The target was an SCP2 domain-containing protein from Candidatus Lokiarchaeota archaeon.

Target sequence: MVDMKLASEVKGLRDKGFGDDPKLVLKIFELMKQASAEIDDLQEELEDIDEFVGQMVVEDKDFKWWVKIGDGTFDYGEGESSDPSFTMSGNWETMGGLMSGEMIN

Starting antibody Fv, with heavy (H:) and light (L:) chains each numbered sequentially: VH: EVQLQQSGPELVKPGASVKVSCKASGYSSTFYVMYWVKQNHGESLEWIAYIIHGYGLPFYNQKFQGKATVTLDKSSSTAFMHLNSLTSEDSAVYYCARKHRGLFFWGQGTLVTVSA VL: QAVVTQESALTTSPGETVTLTCRSSTGAVTEKNKANWVQEKPDHLFSGLIGVTSKRVPGVPARFSGSLTGDKAVLTITGAQTEDEAIYFCALSYSIDWVFGGGTKLTVL

The predicted pose of the binder on its target:
């Protein structure tokens, strides 16, 4: 079940940005995970994607997270993945900007 | 059937930016993955990026990280690719291609010409 | 980086069966590579034909079929027609990456 308080919070974060706290990105991924479990159209989309693991690294903040997408799965976590398919690195200005994208809904 | 309509050709100077649009019609409410592909002059195709429509999550070919930014406007069913800091090597035809249930449906292409 | 190899050109005649191949530098092509076939006609008109090795895009004629044969992906055109004269690209998936072949120019005389 999607947490509507979380949904409202994530909308605020994408509109205003994450400030100096990269951990707030995890709220976006939590919402995506909850949505994937509840929305059949998202589940169908996930089944159409070959599974991969993306490692994200914020070089100037000592912060990392990973995402696992595909084969009907959406999962994420803070820290390092043991076997990522790719790694994306950058400073927080760059990485936070990517997560504040034009559209998520 | 799904139709993808891309924006018109672009003629720009080195150092400029362009934004290519790709509007989906005839299938506006279903989630899908939108790919962006470069056709080099007289040569092979390269995937640039894709964006997962339902999440608005982009993923990039490492070669194009920093060059391309892909976004989605869900309300207008339009995907965008922004190319920055253009050089003559960026002159190409750029395609959007919608992937749904393992099948690709292609846009008509957008010619980008970077002329010194 | 993986390289996908196709015949550069093939010539056939109307009514003939022609086979286009798609090879991977990393080894045998399997179902995990999700072989995709795309037709390019003049003025950069791209049309999807086959996805996930063998699934035909709706509206694509039944004479087009995809399969795995030996260590490669194959596009077969059974009973080629003059309008099938085009460039045919294959693409293979390697995790997050898609790699295209150089394309096969098919001439139908």
């Amino acid at each position: 079940m999607v947490d509507m308080k979380l949904a409202s919070e994530v909308k605020g974060l994408r509109d205003k940005g994450f400030g100096d706290d990269p951990k707030l990105v995890l709220k976006i991924f939590e919402l995506m995970k909850q949505a994937s479990a509840e929305i059949d159209d998202l589940q169908e989309e996930l089944e159409d994607i070959d599974e991969f693991v993306g490692q994200m690294v914020v070089e100037d903040k000592d912060f990392k997270w990973w995402v696992k997408i595909g084969d009907g799965t959406f999962d994420y976590g803070e820290g390092e993945s043991s076997d990522p398919s790719f790694t994306m690195s950058g400073n927080w200005e760059t990485m936070g900007g990517l997560m504040s994208g034009e559209m998520i809904n | 059937e799904v139709q993808l309509q891309q924006s018109g050709p672009e003629l720009v100077k080195p150092g400029a930016s362009v934004k290519v649009s790709c509007k989906a019609s005839g299938y506006s409410s279903t989630f899908y993955v939108m790919y962006w592909v470069k056709q080099n002059h007289g040569e092979s195709l390269e995937w640039i990026a894709y964006i997962i429509h339902g999440y608005g999550l982009p993923f990039y070919n490492q070669k194009f990280q920093g060059k391309a930014t892909v976004t989605l406007d869900k309300s207008s069913s339009t995907a965008f690719m922004h190319l920055n800091s253009l050089t003559s090597e960026d002159s190409a035809v750029y395609y959007c291609a919608r992937k749904h249930r393992g099948l690709f449906f292609w846009g008509q292409g957008t010619l980008v010409t970077v002329s010194a | 980086q993986a390289v996908v190899t196709q015949e550069s050109a093939l010539t056939t005649s109307p009514g003939e069966t022609v086979t286009l191949t798609c090879r991977s530098s990393t080894g045998a092509v399997t179902e995990k590579n999700k072989a995709n076939w795309v037709q390019e006609k003049p003025d950069h008109l791209f049309s999807g034909l086959i996805g996930v090795t063998s699934k035909r895009v709706p509206g694509v004629p039944a004479r087009f079929s995809g399969s795995l044969t030996g260590d490669k992906a194959v596009l077969t055109i059974t009973g080629a027609q003059t309008e099938d004269e085009a460039i045919y690209f294959c693409a293979l998936s390697y995790s997050i990456d898609w790699v295209f072949g150089g394309g096969t120019k098919l001439t139908v005389l």

All structures and effects on binding described here were computed, not measured.

## Mutant 1: H:Y55R

H:Y55R, in CDR-H2, left predicted binding about the same. The tyrosine had rested against target M32, L42 and F74, whereas arginine formed a salt bridge with E45. The pose shifted, and H:Y35 and H:K99 gained polar contacts with target D50. These gains may have offset the lost hydrophobic packing. The starting sequence remained the working design.

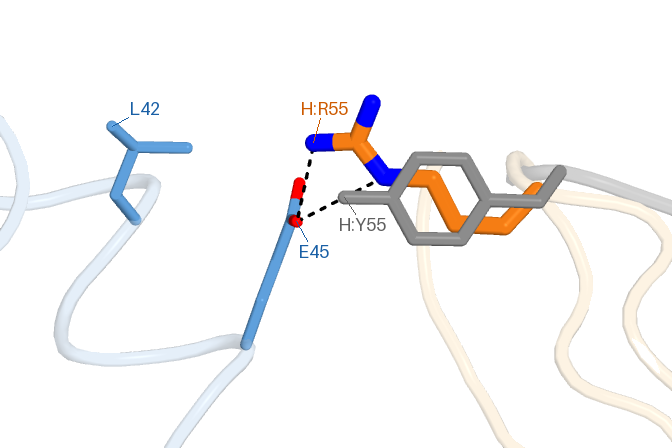
H:Y55R near target L42 and E45, with the old binder laid onto the new pose (old side chain gray, new orange, target residues blue). Here and below, any dashes link polar atoms that lie close in one sampled model; the text counts only contacts that most of the models share.

## Mutant 2: H:L57R

Predicted binding was weaker with H:L57R. Leucine had touched target F29, M32 and F74, but arginine lay against F86 in a different pose. A charged group was probably a poor match for the leucine's nonpolar surroundings, and no salt bridge compensated here. Leucine was retained.

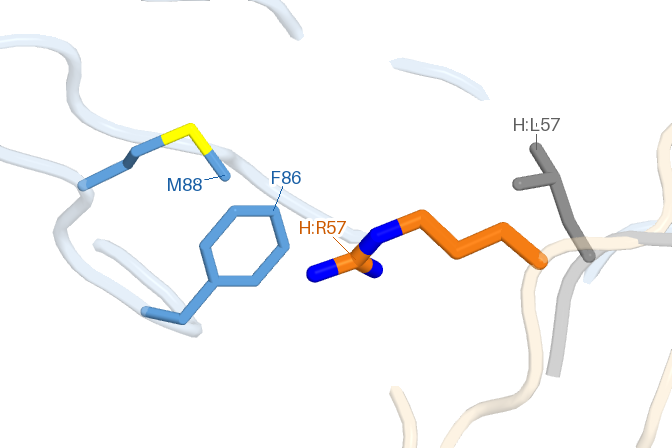
H:L57R with target F86 and M88, the old binder laid onto the new pose.

## Mutant 3: H:R101Y

The CDR-H3 substitution H:R101Y made little difference to predicted binding. A hydrogen bond replaced the salt bridge to target E44, and the backbone hydrogen bond to D48 persisted. A neutral polar partner apparently served E44 about as well as a charged one. The substitution was not adopted.

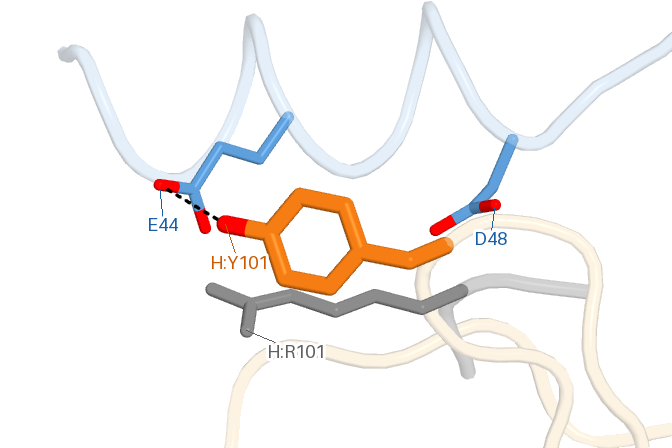
H:R101Y beside target E44 and D48.

## Mutant 4: H:F31Y

H:F31Y, in CDR-H1, gave a better predicted binder. Tyrosine kept the phenylalanine's contacts with target D41, L42 and E45 and also reached I39, while H:V33 gained contact with E45. The slightly longer, more polar side chain may have suited this mixed acidic and hydrophobic surface. This mutant became the working design.

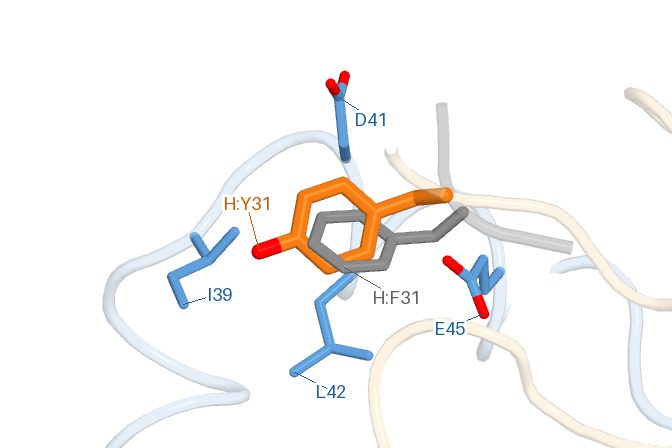
H:F31Y with target I39, D41, L42 and E45.

## Mutant 5: H:H100W

With H:H100W, predicted binding was essentially unchanged. Histidine had only grazed target E44 and D48, and tryptophan did the same. The larger ring seemed to find little extra surface to cover from this CDR-H3 position, and histidine stayed.

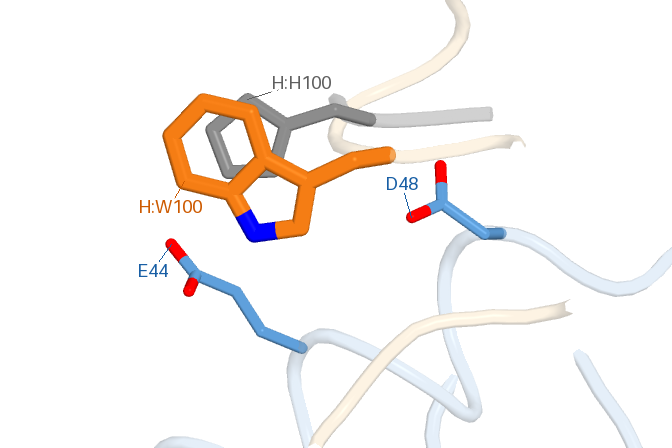
H:H100W near target E44 and D48.

## Mutant 6: H:Y55W

H:Y55W produced a far poorer predicted binder. In the working design, tyrosine lay against target M32, L42, F74 and I104 and hydrogen-bonded to the M32 backbone. The mutant could not be placed reliably on the target, so its contacts were uncertain. The broad, rigid indole may not have fitted the tyrosine's site, and it was rejected.

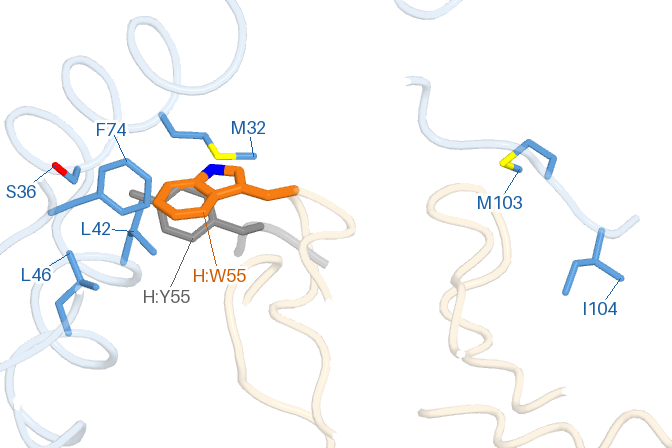
H:Y55W with target M32, S36, L42, L46, F74, M103 and I104.

## Mutant 7: H:G56I

H:G56I weakened predicted binding. Glycine had been marginally in contact with target E102, and isoleucine only brushed I104. Elsewhere, H:Y31 lost I39 and H:V33 lost E45. A branched side chain may have restricted CDR-H2 where glycine allowed it freedom, although the contacts did not establish this. Glycine was kept.

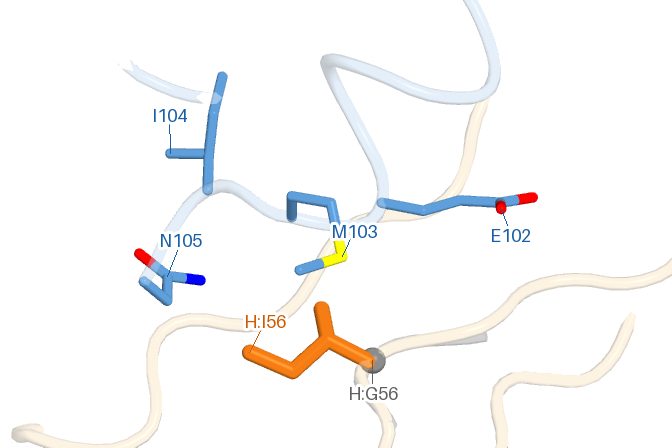
H:G56I near target E102, M103, I104 and N105.

## Mutant 8: H:Y50V

Predicted binding held roughly level with H:Y50V. Tyrosine had leaned on target I49, while the shorter valine made no lasting contact. H:Y55 lost its hydrogen bond to the M32 backbone, but H:F59 gained packing against target M56 and V67, possibly balancing the losses. The working design stayed as it was.

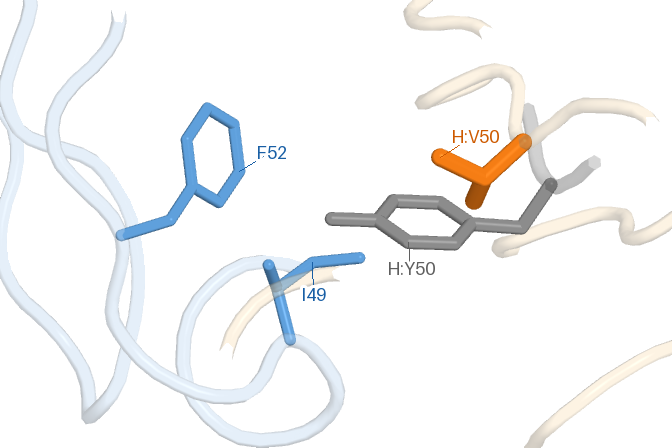
H:Y50V near target I49 and F52.

## Mutant 9: H:Y55F

The H:Y55F mutant was a poorer predicted binder. Phenylalanine still touched target M32, L42 and F74 and added A35, but it lost I104 and the hydrogen bond to M32. The pose shifted, bringing a backbone hydrogen bond to target R14 and new contacts for H:L57 and H:H100, while H:Y31 and H:V33 lost some packing. With so much rearranged, the cost could not be assigned to the missing hydroxyl's bond alone. Tyrosine was retained.

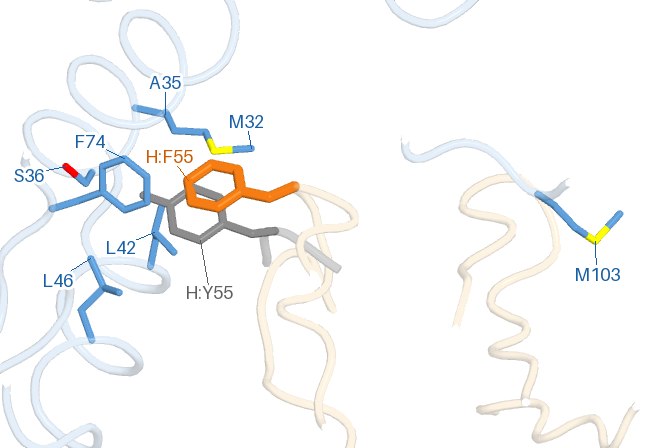
H:Y55F with target M32, A35, S36, L42, L46, F74 and M103.

## Mutant 10: H:Y50N and H:Y55A

Together, H:Y50N and H:Y55A made predicted binding weaker. Asparagine gave up the contact with target I49 and scarcely reached D50, while alanine kept none of the interactions of H:Y55. In the shifted pose, H:Y31 left I39, D41 and L42. New polar contacts from H:Y35 and H:K99 to D50 apparently could not make up for the lost aromatic packing. The effects of the two substitutions could not be separated, and neither was kept.

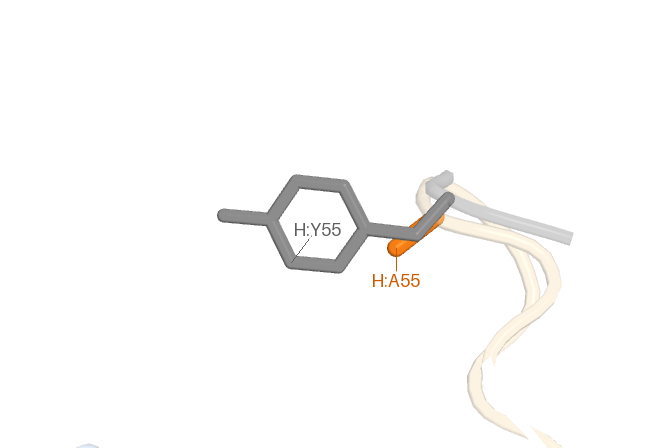
H:Y55A, with the old binder laid onto the new pose and no target residue close enough to be drawn.

## Mutant 11: H:G54S

H:G54S strengthened predicted binding. Glycine had hydrogen-bonded to target E45 through its backbone, and serine preserved that bond while adding a side-chain one. H:I52 gained contact with I69, though H:V33 lost E45. A small hydroxyl donor probably complemented the glutamate without crowding the loop. The substitution joined H:F31Y in the working design.

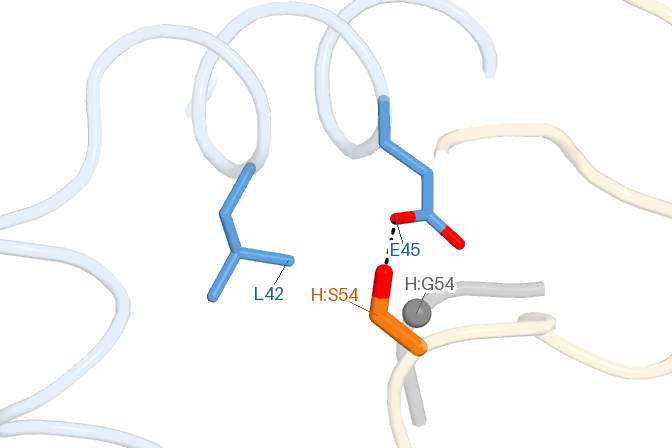
H:G54S beside target L42 and E45.

## Mutant 12: H:Y55F

In the background carrying H:S54, H:Y55F again gave weaker predicted binding. This time the ring kept the same contacts with target M32, L42 and F74, and only the hydrogen bond to the M32 backbone disappeared. This cleaner comparison suggested that the hydroxyl contributed, even though mutants 1 and 8 had done without the bond when other contacts formed. Tyrosine stayed.

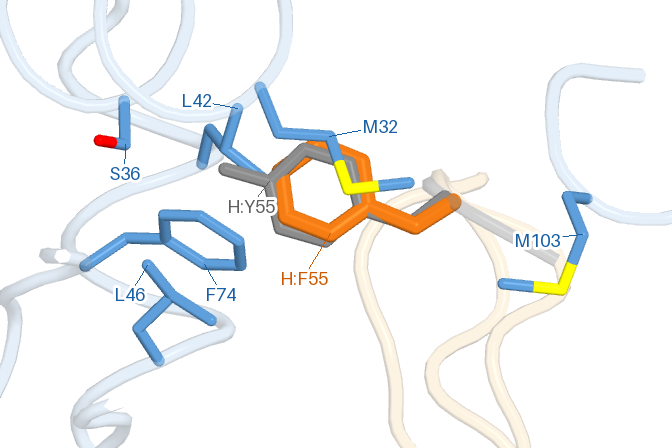
H:Y55F with target M32, S36, L42, L46, F74 and M103.

## Mutant 13: H:Y50F and L:W98R

Combining H:Y50F with L:W98R yielded a better predicted binder. At H:50, contact moved from target I49 to F52, pairing aromatic side chains. In CDR-L3, tryptophan had hardly touched target D50, whereas arginine formed a salt bridge with it, alongside L:K34. Either change could have helped, but neither was tested alone. Both entered the working design.

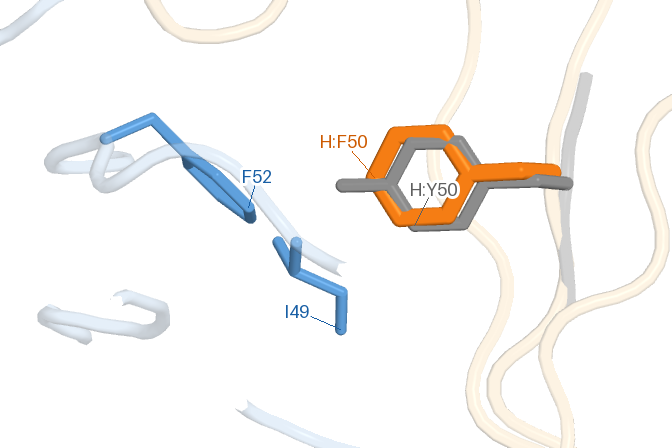
H:Y50F near target I49 and F52.

## Mutant 14: H:H100W

Repeated in the updated working design, H:H100W had no appreciable effect on predicted binding. Histidine had been at the fringe of target E44 and D48, and tryptophan only skimmed D48. H:R101 gained a salt bridge with target D41, but without evident net benefit. Histidine was kept.

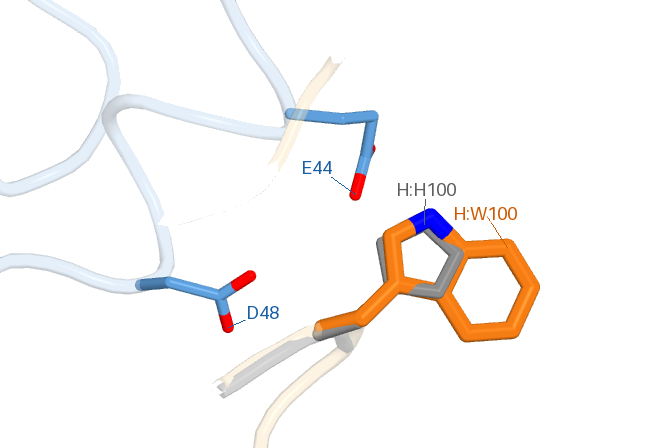
H:H100W near target E44 and D48.

## Mutant 15: L:S95K

L:S95K was about as good a predicted binder as the working design. Serine had hydrogen-bonded to target S85 and the backbone of E51, while lysine instead lay against F52. Its long aliphatic stem may have repaid the lost bonds, but its charge found no salt bridge despite the acidic residues nearby. It was not carried forward.

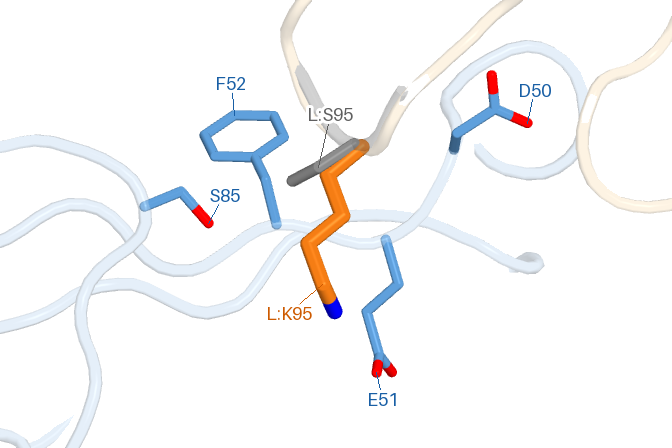
L:S95K with target D50, E51, F52 and S85.

## What the predictions favored

The best design was mutant 13, which carried H:F31Y, H:Y50F, H:G54S and L:W98R. It had a confidently modelled interface and far stronger predicted binding than the starting antibody.

Final sequence: VH: EVQLQQSGPELVKPGASVKVSCKASGYSSTYYVMYWVKQNHGESLEWIAFIIHSYGLPFYNQKFQGKATVTLDKSSSTAFMHLNSLTSEDSAVYYCARKHRGLFFWGQGTLVTVSA VL: QAVVTQESALTTSPGETVTLTCRSSTGAVTEKNKANWVQEKPDHLFSGLIGVTSKRVPGVPARFSGSLTGDKAVLTITGAQTEDEAIYFCALSYSIDRVFGGGTKLTVL

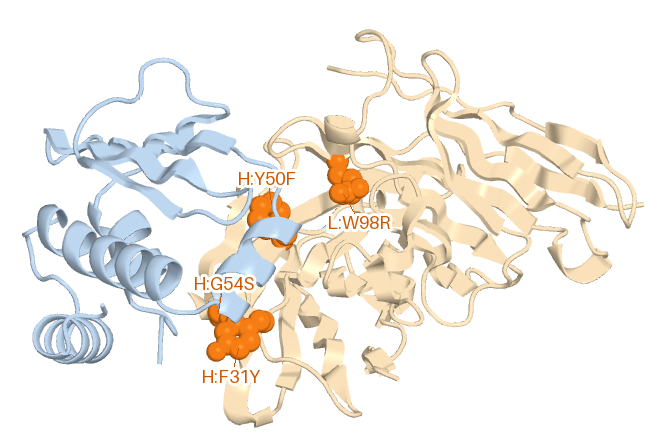
The final complex, with the target pale blue, the binder pale orange and side chains differing from the start shown as orange spheres.

The predictions favored nonpolar side chains against the target's hydrophobic surface. Tyrosine suited H:55, meeting M32, L42 and F74 with its ring and the M32 backbone with its hydroxyl, and leucine suited H:57 beside it. Tyrosine was also preferred to phenylalanine at H:31, along I39 to E45. H:F50, H:I52, H:F59 and L:I96 together covered target I49, F52, I69 and F86, although only H:50 was varied among them.

The target's acidic stretch favored well-placed donors and positive charges: a small hydroxyl at H:54 for E45, arginine or tyrosine at H:101 for E44, H:K99 and the CDR-H3 backbone for D48, and L:K34, L:S93 and L:R98 for D50. Extra bulk at H:100 and lysine at L:95 brought no predicted gain. The substitutions to avoid were arginine at H:57, isoleucine at H:56, and phenylalanine or especially tryptophan at H:55, as well as stripping the rings from H:50 and H:55 together.